The target is FAM136A from Dinophyceae, possibly a single domain of it: MEEEARKFTEKFEQLQSRITKCVLPVEKKMAQCTLDCYKDMSDDKVVHRCAESCQQGYQQISKKIQNELQSLQSSVQSCQQSVIQRLSPKMEEARGNTSAMNAVQTEFEEGARRCLKEAEPQLPQLEARIKKILSQA

The starting design is a 75-residue minibinder: SRREERRRRIDELRAKADAFEATQDKMLELLDQMLESSEDDEELSKFIRFFKRFVLIFIPFNINMLSFQISFLVL

Folding the sequences together gives this model.
């Protein structure tokens, strides 16, 4: 189970790298938006309010991306909690019985592997949803 | 107020991370209590140590997730 968890974390790190690169055009657009605010510098309050508006657009995109990341995080945490809740009574019932304890251990390993197997297809789905958010920026 | 809004969002993310970590810490404390009450039962002790590993295997992912979420706020 540890090897599968490490591999999942590595896949998530690779996803992070790809998304970071996809954010660069949005960062460029925000920088250009801000730069355009300085085309007329006759009123400093107007310039600063204009620059604030540019940054608010980025903040909305950032919030949408955070919501998507939190959805994956919640899915993984919920799966882990579900395995614990299902198997905790079986652990109590297995006390003093070596064969039953070994069976409960196997069930936890299978539960962990199922959580990771269910999380893996969520990575490309998450990436697609984040890329859509970025394309609509 | 741009700095205040960004700081508020970072604080919200840290609060979520802290809540998750607190839940994990409570679970690990319960397991340690169970291990102490099972010290005369070698098979139960081995299982409880195994169950701690099950709880802990997702911590690297959660750390990476928090770091990634914060990276969007420091831009």
């Amino acid at each position: 189970m540890e090897e599968e968890a490490r591999k999942f974390t590595e896949k998530f790190e690779q996803l992070q790298s790809r998304i970071t690169k996809c954010v660069l055009p949005v960062e460029k657009k925000m920088a250009q938006c801000t730069l355009d605010c300085y085309k007329d510098m006759s009123d400093d309050k107007v310039v600063h309010r204009c620059a604030e508006s540019c940054q608010q657009g980025y903040q909305q995109i950032s919030k949408k991306i955070q919501n998507e990341l939190q959805s994956l995080q919640s899915s993984v945490q919920s799966c882990q909690q579900s395995v614990i809740q299902r198997l905790s009574p079986k652990m109590e019932e297995a006390r003093g019985n070596t064969s039953a304890m070994n069976a409960v251990q196997t069930e936890f390993e299978e539960g962990a592997r199922r959580c990771l197997k269910e999380a893996e297809p969520q990575l490309p789905q998450l990436e697609a949803r984040i890329k859509k958010i970025l394309s609509q920026a | 107020s741009r700095r205040e809004e960004r700081r508020r969002r970072i604080d919200e993310l840290r609060a979520k991370a802290d809540a998750f970590e607190a839940t994990q810490d409570k679970m690990l404390e319960l397991l340690d209590q169970m291990l102490e009450s099972s010290e005369d039962d070698e098979e139960l002790s081995k299982f409880i140590r195994f169950f701690k590993r099950f709880v802990l295997i997702f911590i690297p992912f959660n750390i990476n997730m928090l770091s990634f979420q914060i990276s969007f706020l420091v831009l």

The site is an almost entirely helical surface. The binder's second helix lies along it, meeting the target's M91 and F108 near one end, F8, F12, L72 and V76 in the middle, and V23 and I65 at the far end. The first helix reaches polar target residues such as Q55, K63 and Q66.

Every structure and binding effect here is computed, not measured. Each mutant is built on and compared with the current lead, initially the starting design. Substitutions always refer to the binder, as do residues not marked as the target's.

## Mutant 1

In E5H+F50W+N64R, E5 has no stable partner, F50 rests against target M1, Q105, F108 and E109, and N64 touches target F12 and hydrogen-bonds to E13 and Q16 there.

Computed binding goes down. R64 forms a salt bridge with target E13 but loses the other hydrogen bond, while W50 reaches no new partners. Its extra bulk may be unhelpful, though the three effects cannot be separated.

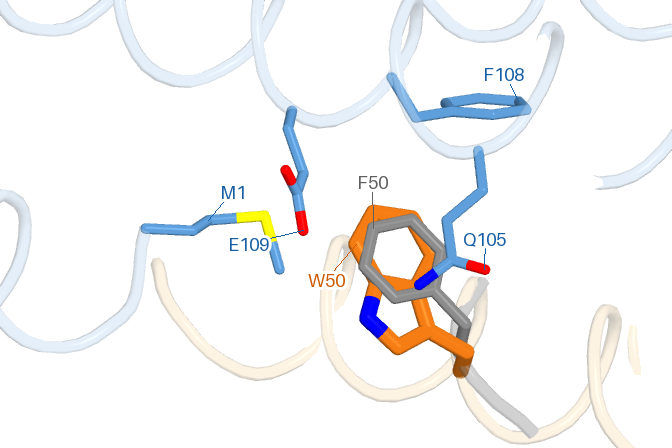
F50W beside target M1, Q105, F108 and E109, with the old side chain gray, the new one orange and target residues blue. Each close-up shows one of several predicted models, with close polar atoms joined by dashes; the discussion ignores those that don't recur across predictions.

## Mutant 2

F20K+M27Y+Q69W replaces F20, which touches target Q77, M27, which has no lasting contact, and Q69, which meets target L69 and hydrogen-bonds to target Q73.

This mutant is predicted to bind much more weakly. It cannot be placed reliably on the target, so any explanation, such as crowding by tryptophan, is a guess.

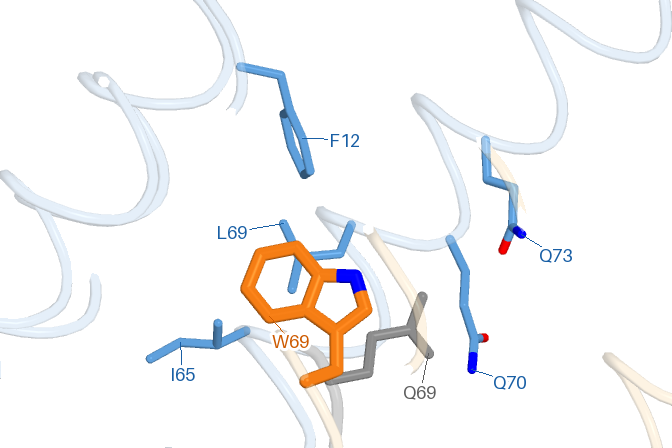
Q69W, laid onto the earlier pose, near target F12, I65, L69, Q70 and Q73.

## Mutant 3

F54Q+F61I+N64Y alters the middle of the interface. F54 sits among target M1, Q80, V83, I84, F108 and A112, F61 against target F8, F12, L72 and V76, and N64 beside target F12, E13 and Q16.

The modelled interaction stays about the same. The binder shifts: Q54 keeps only target F108, I61 touches target A5 and F8, and Y64 hydrogen-bonds to target E13 and Q16. New contacts, including a salt bridge from E5 to target K63, may offset the lost packing.

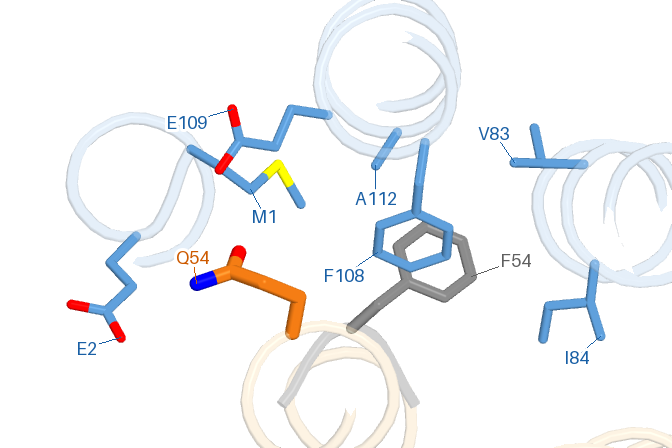
F54Q among target M1, V83, I84, F108 and A112.

## Mutant 4

In M34I+R53Y+F58I, M34 starts without a regular partner, R53 forms a salt bridge with target E2, and F58 lies against target V76, Q80 and L116.

The modelled interaction gets weaker, and the pose is uncertain. Losing the charge pair or the ring could matter, but there are no dependable contacts to check.

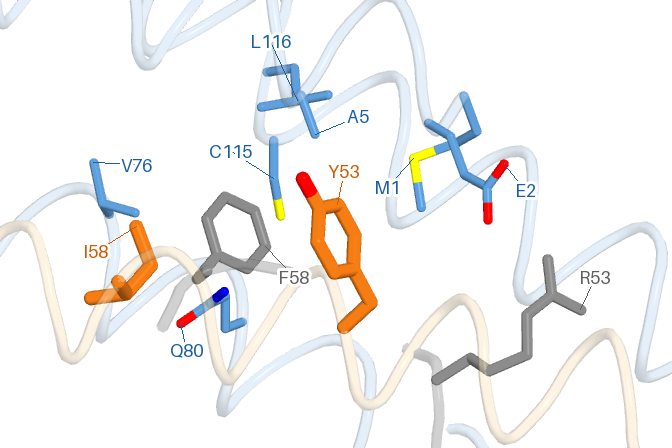
F58I and R53Y with target E2, V76, Q80 and L116.

## Mutant 5

F51L shrinks a side chain that nestles against target I84 and F108.

Computed binding hardly moves. Leucine keeps target F108 and lets go of I84, suggesting that a smaller hydrophobic group can serve here. The lead keeps F51.

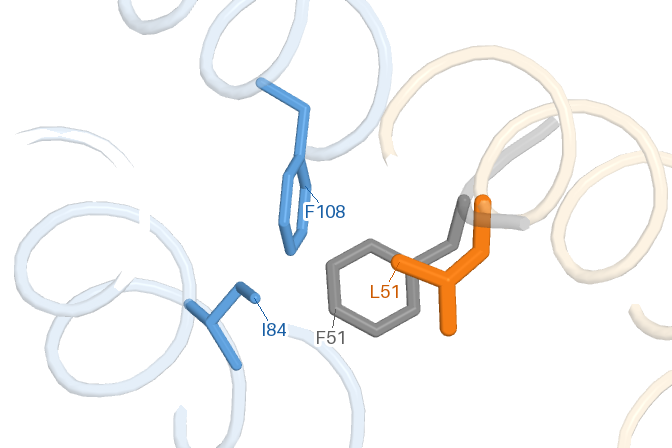
F51L next to target I84 and F108.

## Mutant 6

P60N replaces a proline within the second helix that only grazes target T9.

The mutant is predicted to bind about as tightly as the lead. N60 finds no lasting partner, and hydrogen bonds come and go elsewhere. Proline usually disturbs a helix, but removing this one brings no evident benefit.

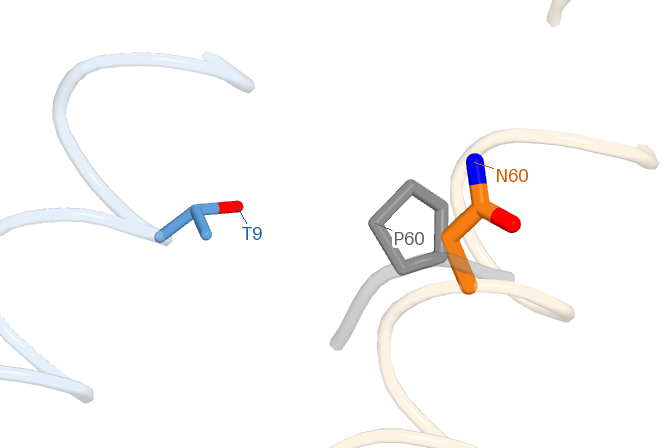
P60N near target T9.

## Mutant 7

N62Q adds a methylene group to a side chain that only brushes target Q73 and Q77.

Computed binding goes up sharply, making this the current lead. Q62 hydrogen-bonds to target Q73, probably because the same amide now has more reach. That bond may not be the whole story: N62 also made it in mutant 6, without a gain. Farther away, E43 and K46 pick up hydrogen bonds to target T98 and N102.

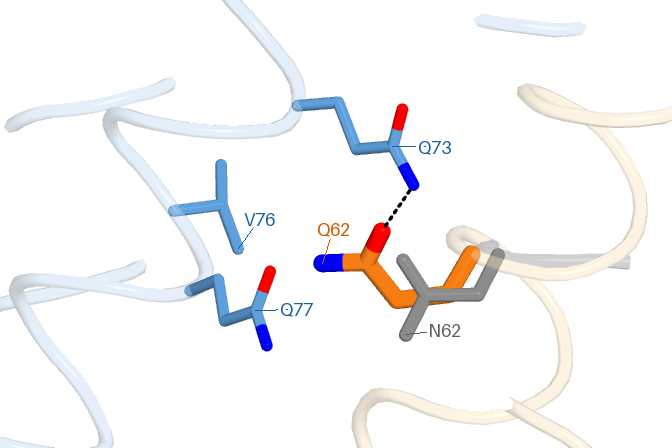
N62Q with target Q73, V76 and Q77.

## Mutant 8

F47Y+F50A+F61I changes three phenylalanines. F47 touches target M91, M101 and F108, F50 target M1, Q105, F108 and E109, and F61 target F8, F12, L72 and V76.

The mutant is predicted to bind more tightly, and all three substitutions are carried forward. Y47 hydrogen-bonds to the backbone of target L87, A50 touches only target Q105, and I61 meets target A5 and F8. On the first helix, K16, Q24 and M27 engage target Q73, Q80 and I84, respectively. Smaller side chains may let the binder settle closer, but no single substitution can be credited.

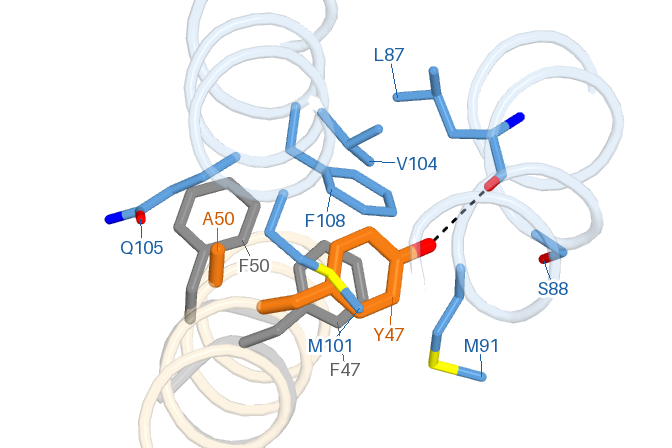
F47Y and F50A among target L87, M91, M101, Q105 and F108.

## Mutant 9

R9A removes an arginine that hydrogen-bonds to target Q66 and N67 while lying against the positively charged target K63.

The modelled interaction is essentially unchanged. A9 has no stable contact, so relief from charge repulsion may balance the lost hydrogen bonds. R9 stays.

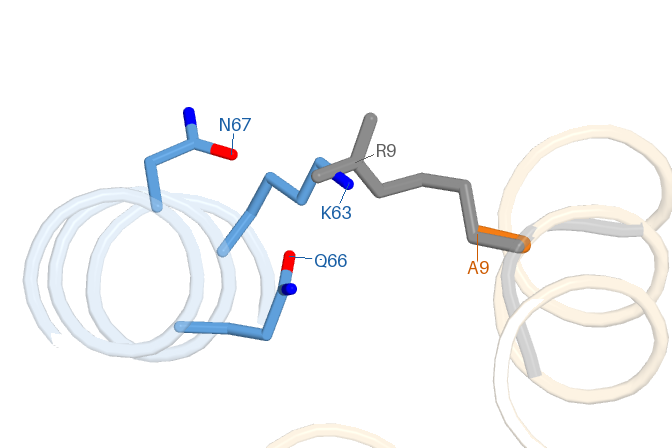
R9A beside target K63, Q66 and N67.

## Mutant 10

In Y47F+F51M+F58M, Y47 bonds to the backbone of target L87, F51 touches target I84 and F108, and F58 sits among target V76, Q80, A112, C115 and L116.

Computed binding goes down. F47 lacks the hydrogen bond, M51 keeps only target F108, and M58 only target Q80 and L116. Flexible methionines may fill these spaces less well than rings, though the cause is not isolated.

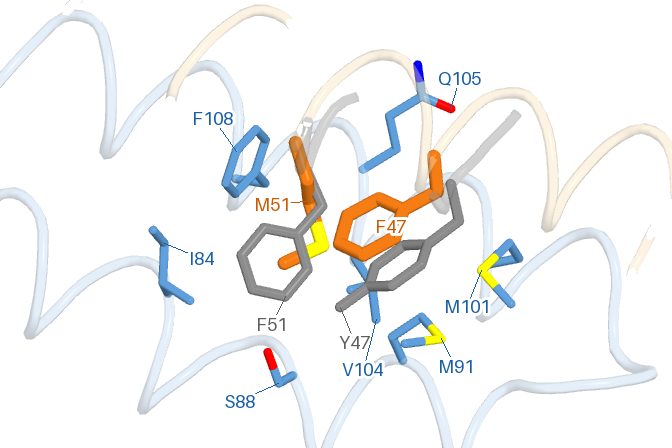
Y47F and F51M with target I84, M91, V104 and F108.

## Mutant 11

M27F puts a ring in place of a methionine that now rests on target I84.

It is predicted to bind more weakly. F27 makes no lasting contact, so the rigid ring probably cannot follow methionine's path to the target. Tyrosine here was also part of a weaker mutant.

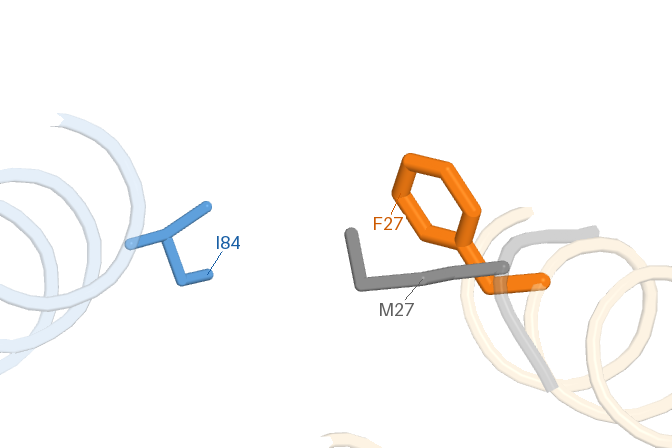
M27F near target I84.

## Mutant 12

I57V trims one carbon from a side chain touching target M1, E2 and A5.

The modelled interaction gets weaker. Valine retains target M1 and E2 but loses A5, which suggests that isoleucine's extra reach provides useful packing.

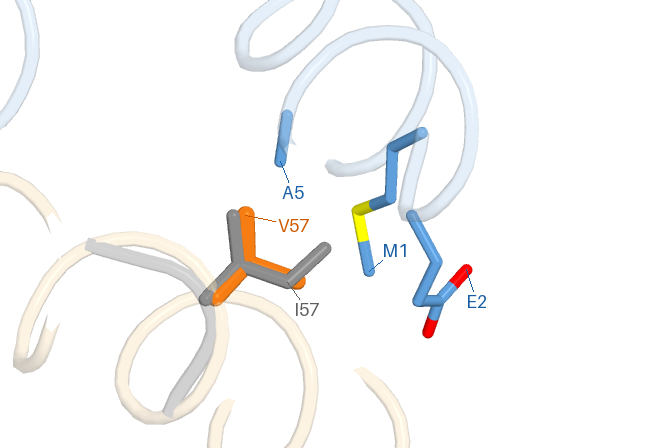
I57V with target M1, E2 and A5.

## Mutant 13

I57Y+Q69S+F72I changes I57, against target M1, E2 and A5; Q69, which hydrogen-bonds to target Q66 and touches L69 and Q70 there; and F72, against target I19, V23, I65 and L69.

Computed binding goes down steeply. Y57 hydrogen-bonds to target E2 but, like valine, misses A5. S69 scarcely reaches the target, I72 touches only target S62 and I65, and R53 loses a salt bridge to target E109. Losses at several points probably add up.

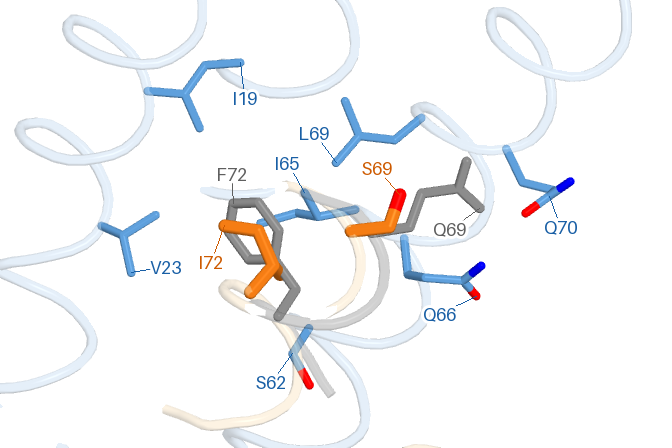
F72I and Q69S with target I19, V23, I65, Q66 and L69.

## Mutant 14

In E43A+K46A+F58H, E43 lies against target T98 and M101, K46 skims target Q105, and F58 occupies the patch formed by target V76, Q80, A112, C115 and L116.

The modelled interaction gets much weaker, and no trustworthy pose emerges. Polar histidine may suit that mostly nonpolar patch poorly, but the alanines could also contribute.

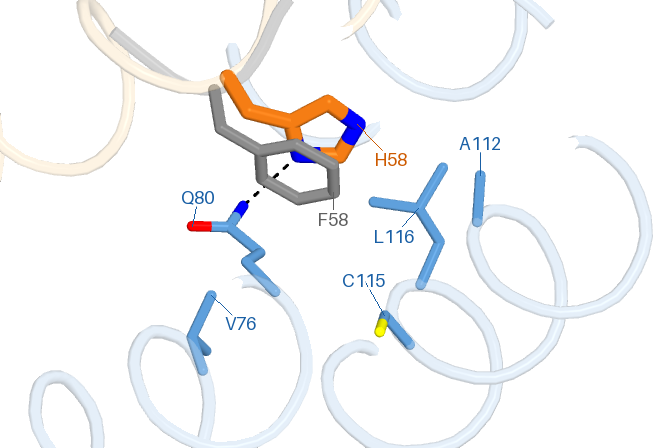
F58H among target V76, Q80, A112, C115 and L116.

## Mutant 15

K16F+E43M+F58G replaces K16, hydrogen-bonded to target Q73, along with E43, beside target T98 and M101, and F58, in the patch around target V76 and L116.

Computed binding is roughly level with the lead's. The binder shifts, G58 has no stable contact, and M43 only brushes target Q105. F16 lies against target Q70 and Q73, and E12 gains a salt bridge to target K63. These first-helix contacts may compensate, so F58 appears dispensable in at least one pose.

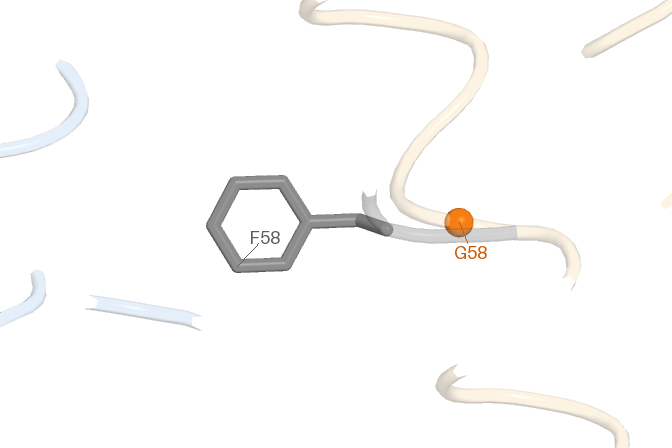
F58G, with the old binder laid onto the new pose and no target residue close enough to draw.

## Mutant 16

In R2W+Y47F+L75S, R2 hydrogen-bonds to target Q56, Y47 to the backbone of target L87, and the terminal L75 touches target E27 and Y58.

The modelled interaction gets stronger, and this becomes the current lead. W2 spreads over target E52, Q55, Q56 and Q59, hydrogen-bonding to E52, while R3 gains a bond to target Q55. F47 still meets target M91, V104 and F108, and S75 has no regular partner. The broad tryptophan ring is a plausible but untested source of the gain, and the tyrosine hydroxyl seems unnecessary.

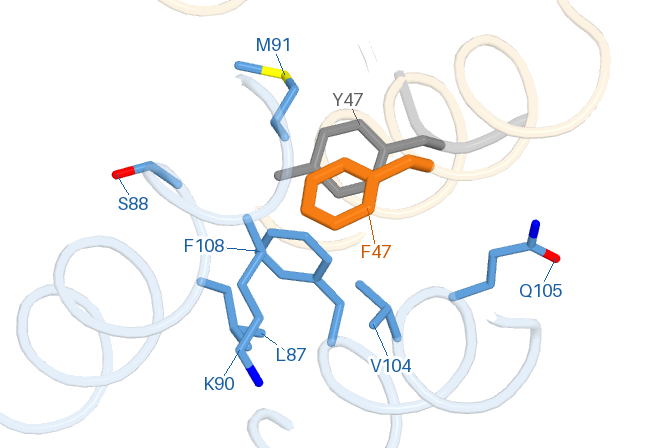
Y47F with target L87, M91, V104 and F108.

## Mutant 17

E43P+L66F+F72L changes E43, now only skirting target N102 and Q105, L66, against target Q73, and F72, against target V23 and I65.

Computed binding shows no clear change. P43 contacts target G96, N97, T98 and M101, F66 stays on target Q73, and L72 makes only glancing contacts. W2 and R3 lose their hydrogen bonds, so gains and losses may cancel.

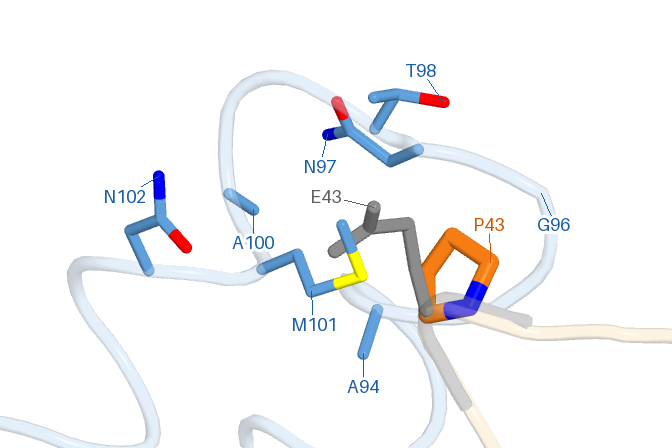
E43P beside target G96, N97, T98 and M101.

## Mutant 18

In N64K+M65F+F72L, N64 touches target F12 and hydrogen-bonds to target Q16, M65 sits among target F8, F12, L72, Q73 and V76, and F72 meets target V23 and I65.

Predicted binding is much the same as before. K64 forms a salt bridge with target E13, F65 keeps all of methionine's partners except target V76, and L72 touches target I65 and bonds through its backbone to target Y58. As with arginine in mutant 1, the charge pair comes with no net gain, here perhaps because W2 loses contacts.

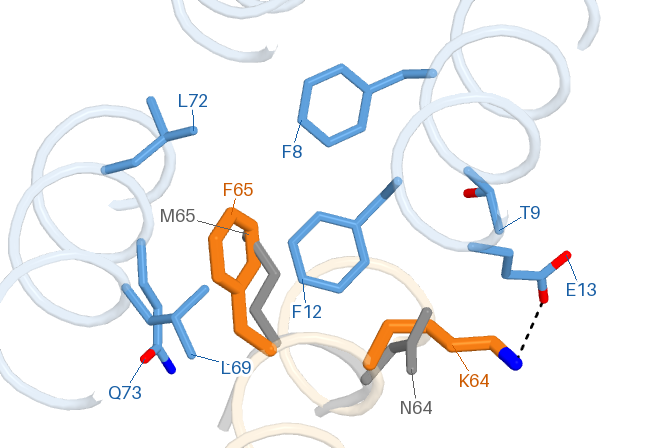
M65F and N64K with target F8, F12, E13, L72 and Q73.

## Mutant 19

R6Y+M65L+L73D replaces R6, against target Q59, M65, in the cluster around target F8, F12 and L72, and L73, against target Q66.

This mutant is predicted to bind far more weakly, and in a different pose. Y6 still meets target Q59, but D73 has no stable partner and L65 only grazes another region, around target I19, V23 and I65. Leucine may lack the reach of methionine or phenylalanine, or the new negative charge may be unwelcome; the two cannot be distinguished.

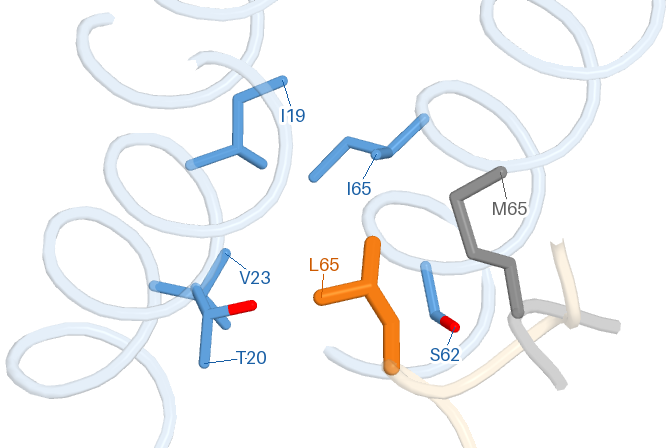
M65L, with the old binder laid onto the new pose, near target I19, T20, V23, S62 and I65.

## The final design

The best design overall is mutant 16: SWREERRRRIDELRAKADAFEATQDKMLELLDQMLESSEDDEELSKFIRAFKRFVLIFIPIQINMLSFQISFLVS

It differs from the start by R2W+F50A+F61I+N62Q+L75S, position 47 having returned to phenylalanine. It is predicted to bind much more tightly than the starting design, with a confidently modelled interface.

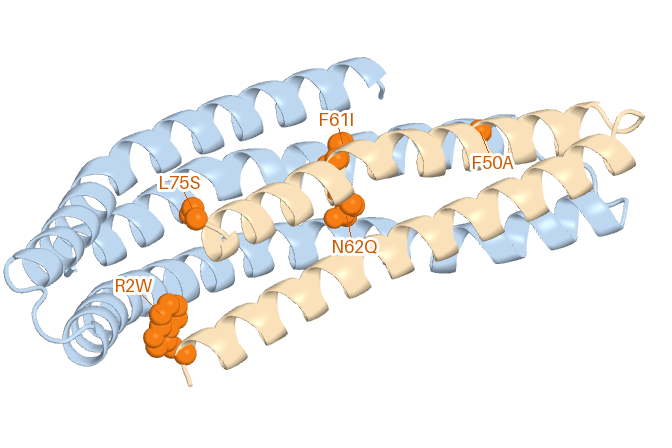
The final complex, with the target pale blue, the binder pale orange and side chains that differ from the start as orange spheres.

## What the target wants

The predictions favor a hydrophobic stripe along the second helix, with F47, F51 and F54 around target F108, F58 against target V76 and L116, and M65 and F68 by target F12. Tyrosine is accommodated at 47, leucine at 51 and phenylalanine at 65. F54 and F58 were replaced without predicted cost only in combinations that shifted the pose.

Single substitutions give the clearest guidance. The predictions favor glutamine over asparagine at 62, reaching target Q73; isoleucine over valine at 57, reaching target A5; and methionine over phenylalanine at 27, against target I84. Evidence from combinations more tentatively supports tryptophan at 2, over the polar patch around target Q56, smaller side chains at 50 and 61, and retaining glutamine at 69.

The predictions argue against rings at 27 and shortening 57. Tryptophan at 50, histidine at 58, leucine at 65 and aspartate at 73 also deserve caution, although each was tried only alongside other substitutions. Pairing a positive charge at 64 with target E13, or removing the charge at 9, brought no computed gain in these mutants.